# A minibinder interface on ADP-ribose pyrophosphatase

A methionine, with its flexible, sulfur-bearing side chain, sits on a strand at this site on ADP-ribose pyrophosphatase, among leucines, a valine and several charged residues. A 66-residue minibinder faces this surface with its second and third helices. All structures and binding effects described here are computed, and none is measured.

Target sequence: MTDTADFPHDPFDPEDSTPAGWLSEQELTGARSHLPLVYVDAVPVRVDDSGDVVAVGLLLRVSRTGVMTRALVSGRVMYHERLRDALLRHIEKDLGPVALPQIPSSPQPFTVAEYFPTPGVTAYYDARQHAVSMAYVVPVTGDCRPQQHALDLAWLTPEQACSEEVQAEMYGGQGTLLKQAMAHVGRLA

Starting binder: ESLTEEDREYLEELAEEYKEKLKENPGNSEAIIREFQRKVYDFLKGRGYNFKFMREILEKYYQQVQ

This is the structural model for those sequences.
């Protein structure tokens, strides 16, 4: 008869009813005052049979002040969440459950964007927080549909995505990330 | 680009409808505003207006219903 052994705590125990890593507004404000936060950015792309990027997916969102902008898939990495899992969660959140993202087991970001609440520390500024974002190019092969908070999903060529007009329509610093993504994939071609 | 008289009239009626919904449901304002913005966007897209113009109209009507 096998001895009863002490089992390690299971961090995925369903009896832990509080969502791990979710913060109230007050808790998030407190965290932002004391810690850098971790984000992921995803640039969803369509690739052809040769592996060349032929389209980039940009969400259309409306800001709290009524301004329509183009945006990447983006979001906070939660406590105890792997970067790959955060990518999958945010892609499903923004592009739907059948987007079919092609993410390897150990995905490599094409860049790291460091946001500071003080202008001029880096090229990235966010008055709310110090944040570190790992940014990824993510091939999506499924039926991508804009979800809850997006008005639309537009597919642009890499040339269109880097145009001055589209860059001026991008949310925050995501235009810079998009250009870096397009340069990154062009080096691989 | 400019709104046709018909399109402007539709959007004005929609804005009045949603202004009233906001008054009647103060605890649900974010969802109501989101629904309004989607209806305005879908209408404008279906009429073929360009992105810059649609942005101007969405911003206008967002301010109008507040």
């Amino acid at each position: 008869m096998t001895d009863t052994a002490d089992f390690p705590h299971d961090p995925f125990d369903p009896e832990d009813s509080t969502p791990a890593g979710w913060l109230s507004e007050q808790e998030l404000t407190g965290a932002r005052s004391h810690l850098p936060l971790v984000y992921v950015d995803a640039v969803p792309v369509r690739v052809d049979d040769s592996g060349d990027v032929v389209a980039v997916g940009l969400l259309l969102r409306v800001s709290r002040t009524g301004v329509m902008t183009r945006a990447l898939v983006s979001g906070r990495v939660m406590y105890h969440e792997r970067l790959r899992d955060a990518l999958l969660r945010h892609i499903e959140k923004d592009l739907g459950p059948v987007a079919l993202p092609q993410i390897p087991s150990s995905p490599q970001p094409f860049t790291v964007a460091e946001y500071f609440p003080t202008p001029g520390v880096t090229a990235y500024y966010d008055a709310r927080q110090h944040a570190v974002s790992m940014a990824y190019v993510v091939p999506v092969t499924g039926d991508c549909r804009p979800q809850q908070h997006a008005l639309d999903l537009a597919w642009l060529t890499p040339e269109q995505a880097c145009s001055e007009e589209v860059q001026a329509e991008m949310y925050g610093g995501q235009g810079t990330l998009l250009k870096q993504a397009m340069a990154h994939v062009g080096r691989l071609a | 680009e400019s709104l046709t008289e018909e399109d402007r009239e539709y959007l004005e009626e929609l804005a009045e409808e949603y202004k009233e919904k906001l008054k009647e449901n103060p605890g649900n304002s974010e969802a109501i505003i989101r629904e309004f913005q989607r209806k305005v966007y879908d209408f404008l897209k279906g009429r073929g207006y360009n992105f810059k113009f649609m942005r101007e109209i969405l911003e206008k009507y967002y301010q109008q219903v507040q």

Each variant is built on the incumbent, the best design so far, and replaces it only when predicted to bind better.

## Helix 3 at the target's Arg64–Gly66 turn

Within the binder, the Tyr62His substitution increases predicted affinity for the target. Tyr62, late in helix 3, hydrogen-bonds to the backbone of the target's Arg64 and rests against Arg64, Thr65 and Gly66. Histidine keeps that bond and the contacts with Thr65 and Gly66, but no longer packs against Arg64. Meanwhile, the binder's Leu58 shifts from the target's Met68 to Val62 and Gly66. The smaller ring may let the helix settle more closely against the turn. His62 is carried forward.

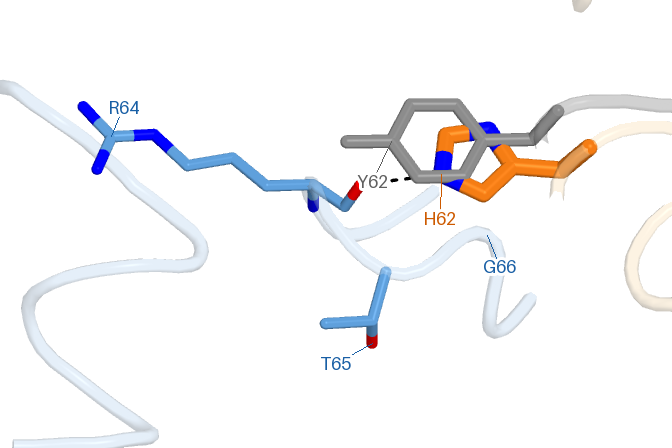
Tyr62His is shown with the old side chain in gray, the new one in orange, and the target's Arg64, Thr65 and Gly66 in blue. These views use one predicted model apiece and draw its polar contacts as dashes; some don't hold up in repeat predictions, and the text doesn't count them.

Predicted binding, given Glu59Arg, stays level. Glu59, on helix 3, lies against the target's Gly66, and arginine reaches Val67 as well. Neither forms a salt bridge, which may explain why reversing the charge matters little. The incumbent keeps Glu59.

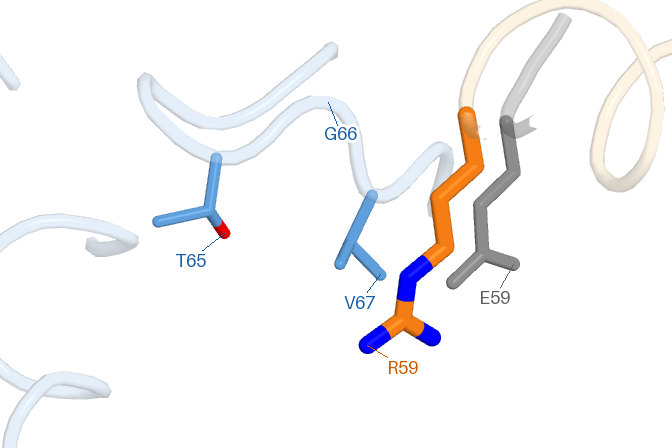
Glu59Arg is shown with the target's Thr65, Gly66 and Val67.

## The binder beside the target's Leu151 and Val62

Introducing Arg38Gln and Glu59Leu together is predicted to raise binding. On helix 2, glutamine preserves the packing of Arg38 against the target's Leu151, while the backbone hydrogen bond moves from Ala150 to Leu151. The binder's Arg34 gains bonds to the target backbone at Gln148 and Ala150, and Leu59 meets Gly66 as glutamate did. A shorter, neutral amide may suit this stretch of backbone, but the variant does not separate the substitutions. Both enter the incumbent.

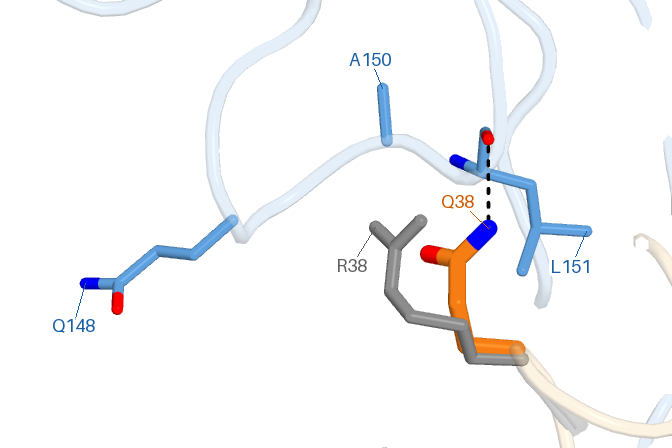
Arg38Gln is shown with the target's Gln148, Ala150 and Leu151.

Under Gln37Asn, the modelled interface becomes stronger. Shortening this helix 2 amide retains contact with the target's Val62 but gives up a hydrogen bond to the Ser63 backbone. The binder's Arg34 gains packing against the target's His149 and loses its Ala150 bond, while the binder's Leu58 leaves Gly66. These contacts offer no clear explanation for the improvement. Asn37 is carried forward.

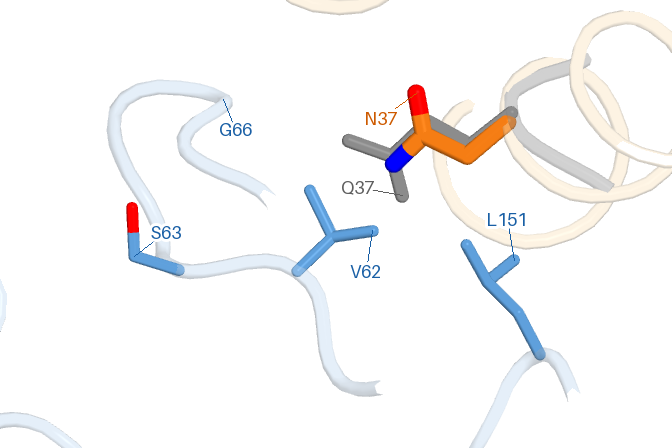
Gln37Asn is shown with the target's Val62, Ser63, Gly66 and Leu151.

## Aromatic positions facing the target's Met68

The Phe51Asn variant is predicted to bind far worse and is set aside. Phe51, on helix 3, spreads its ring across the target's Leu60, Met68, Arg70 and Glu169, whereas asparagine only grazes Met68 and Arg70. A small polar group probably cannot cover a patch formed by hydrophobic residues and the carbon stems of charged ones.

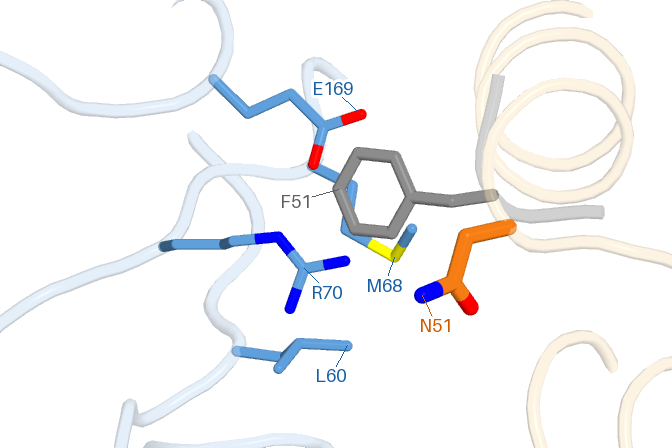
Phe51Asn is shown with the target's Leu60, Met68, Arg70 and Glu169.

Within the binder, Tyr41Leu decreases computed affinity. Tyr41, on helix 2, packs against the target's Leu60, Met68, Leu151 and Asp152, and hydrogen-bonds to Asp152. Leucine reaches only Leu60 and Leu151. The binder also loses Arg34 packing on His149, Asn37 packing on Val62, and the bond from Arg55 to the Met68 backbone. Hydrophobicity alone seems insufficient without the ring's reach or its hydroxyl, and Tyr41 stays.

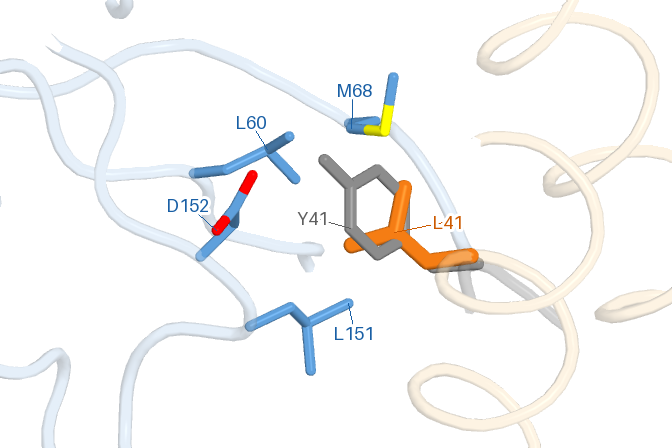
Tyr41Leu is shown with the target's Leu60, Met68, Leu151 and Asp152.

## Helix 3 along the target's Gly66–Met68 strand

Binding, given the reversion Leu59Glu, is expected to hold steady. Either side chain lies against the target's Gly66, and the binder's Glu30 picks up a contact with the target's Pro8. This indifference suggests that Arg38Gln supplied most of the earlier paired gain. The incumbent retains Leu59.

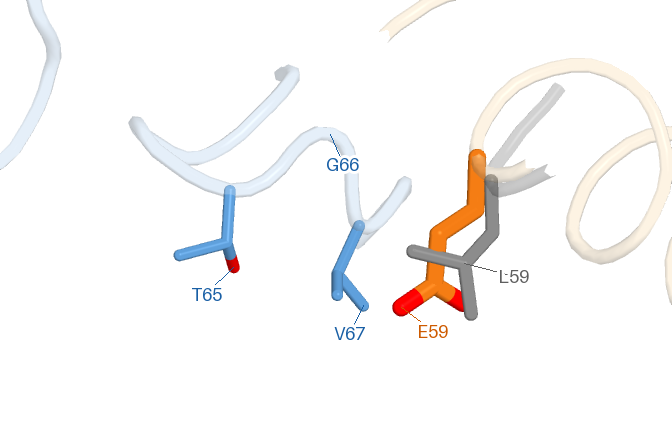
Leu59Glu is shown with the target's Thr65, Gly66 and Val67.

Introducing Arg55Lys leaves predicted binding intact. Lysine still packs against the target's Met68 but lacks arginine's hydrogen bond to its backbone, and the binder's Asn37 loses contact with Val62. That bond appears dispensable when a long, positive side chain remains. Arg55 is kept.

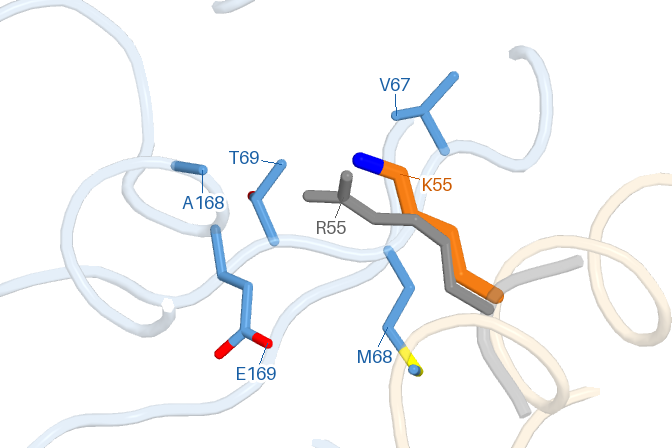
Arg55Lys is shown with the target's Val67, Met68, Thr69, Ala168 and Glu169.

## Charged positions on helix 2

Under Glu30Asp, the modelled interface becomes neither stronger nor weaker. Glu30 only brushes the target's Pro8 and His9, while the shorter aspartate forms a salt bridge with Arg64. At the interface edge, competition from water may offset the value of such a pair. Glu30 remains.

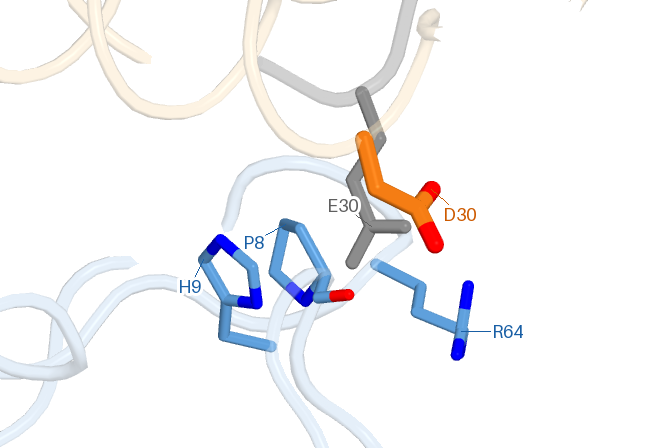
Glu30Asp is shown with the target's Pro8, His9 and Arg64.

The Arg34Tyr variant brings no predicted gain or loss and is not adopted. Tyrosine rests on the target's His149 as arginine does, although the binder's Arg55 loses its bond to the Met68 backbone. This loop contact apparently needs no positive charge.

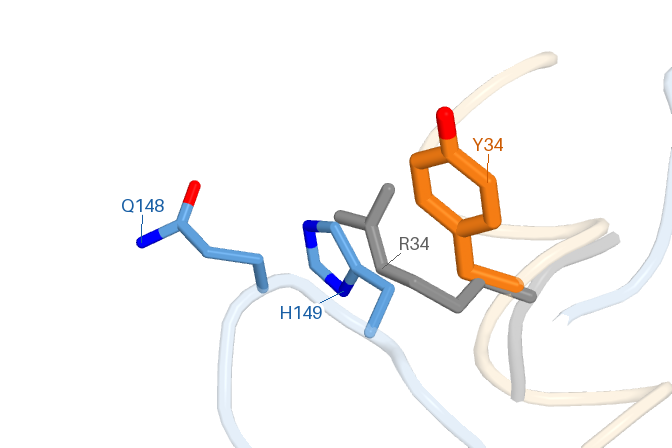
Arg34Tyr is shown with the target's Gln148 and His149.

Within the binder, Lys45Glu does not appreciably alter predicted affinity. The salt bridge from Lys45 to the target's Asp152 disappears, and glutamate finds no lasting partner. The pair probably contributes little, and the acid may simply turn toward solvent. The incumbent keeps Lys45.

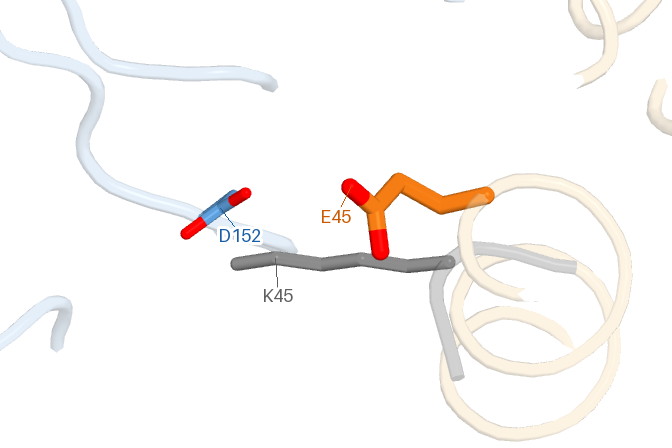
Lys45Glu is shown with the target's Asp152.

## Across the binding face of both helices

Predicted binding, given Arg55Glu, drops. Glutamate still packs against the target's Met68, but the backbone bond is lost, as is the contact between the binder's Asn37 and Val62. Lysine incurs the same losses without penalty, so charge is the likelier cause, perhaps through repulsion from the target's nearby Glu169. Arg55 stays.

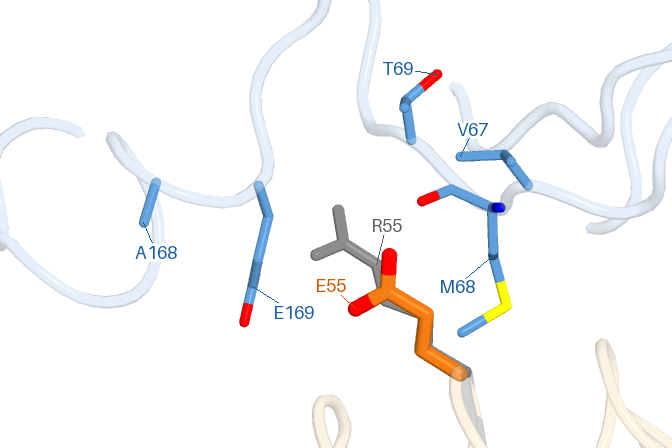
Arg55Glu is shown with the target's Val67, Met68, Thr69, Ala168 and Glu169.

Introducing Leu58Val is expected to leave binding about the same. Both residues pack from helix 3 against the target's Val62, so a smaller hydrophobic group seems sufficient, though no better. Leu58 is retained.

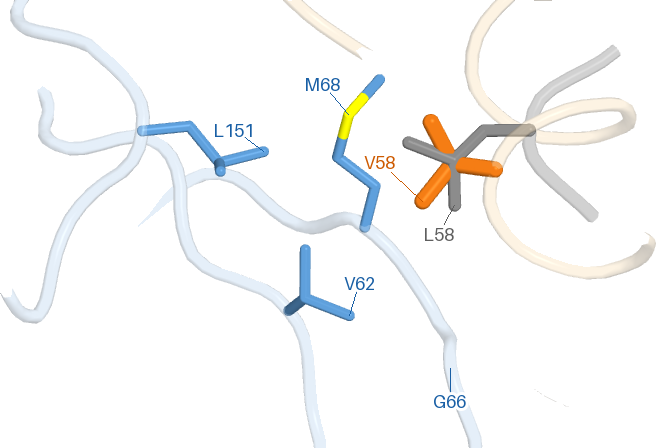
Leu58Val is shown with the target's Val62, Gly66, Met68 and Leu151.

Under Lys45Arg, the computed strength of the interface is essentially unchanged. Arginine preserves the salt bridge to the target's Asp152. Together with the glutamate result, this suggests that the position is insensitive to charge. Lys45 remains.

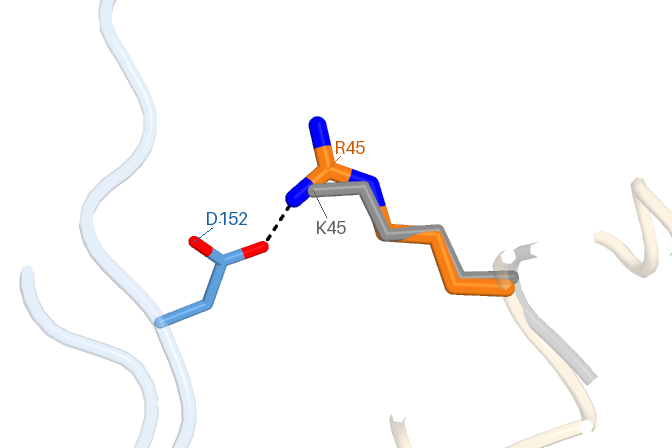
Lys45Arg is shown with the target's Asp152.

The Phe51Thr variant is predicted to bind much more weakly and is discarded. Like asparagine, threonine loses the target's Leu60 and Glu169 and scarcely reaches Met68 and Arg70. A new salt bridge from the binder's Arg55 to Glu169 does not compensate, consistent with a need for broad nonpolar coverage here.

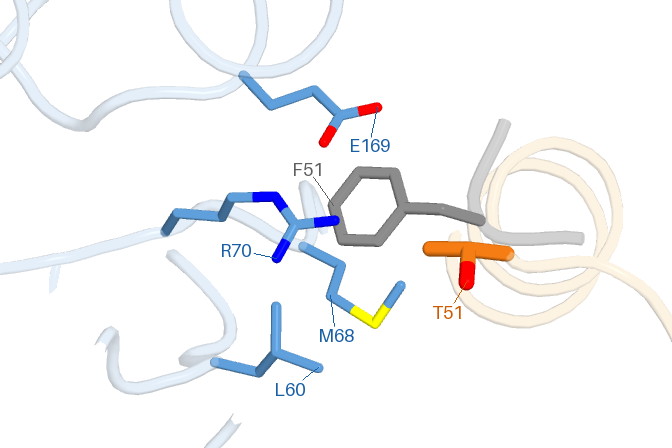
Phe51Thr is shown with the target's Leu60, Met68, Arg70 and Glu169.

Within the binder, Arg34Lys has little effect on predicted affinity. Lysine makes only glancing contact with the target's His149, where arginine packs, suggesting that this contact adds little. The incumbent keeps Arg34.

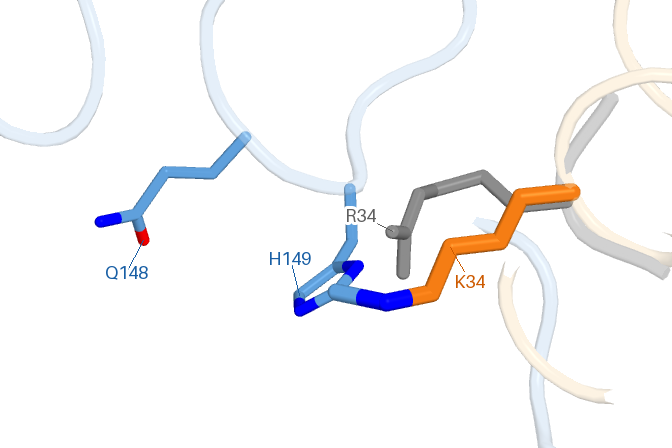
Arg34Lys is shown with the target's Gln148 and His149.

## The assembled interface

The best design carries Gln37Asn, Arg38Gln, Glu59Leu and Tyr62His, and is predicted to bind far better than the starting binder.

Final binder: ESLTEEDREYLEELAEEYKEKLKENPGNSEAIIREFNQKVYDFLKGRGYNFKFMREILLKYHQQVQ

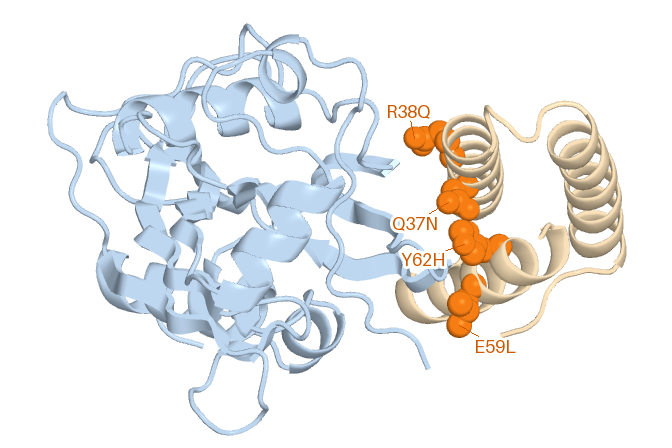
The whole final complex is shown with the target in pale blue, the binder in pale orange, and side chains that differ from the start as orange spheres.

The predictions favor a binder anchored by aromatic rings over the target's Leu60 and Met68: Phe51, extending to Arg70 and Glu169, and Tyr41, covering Leu151 and hydrogen-bonding to Asp152. Around these, they favor compact polar residues on the binder, with Asn37 against the target's Val62, Gln38 bonding to the Leu151 backbone, and His62 bonding to the Arg64 and Gly66 backbone. Binder position 55 suits a long, positive side chain, and position 58 accepts leucine or valine.

Binder positions 30, 34, 45 and 59 tolerate every replacement tried, and salt bridges from 30 or 45 bring no evident benefit. The predictions argue most strongly against small polar residues at 51, and also against leucine at 41 and a negative charge at 55.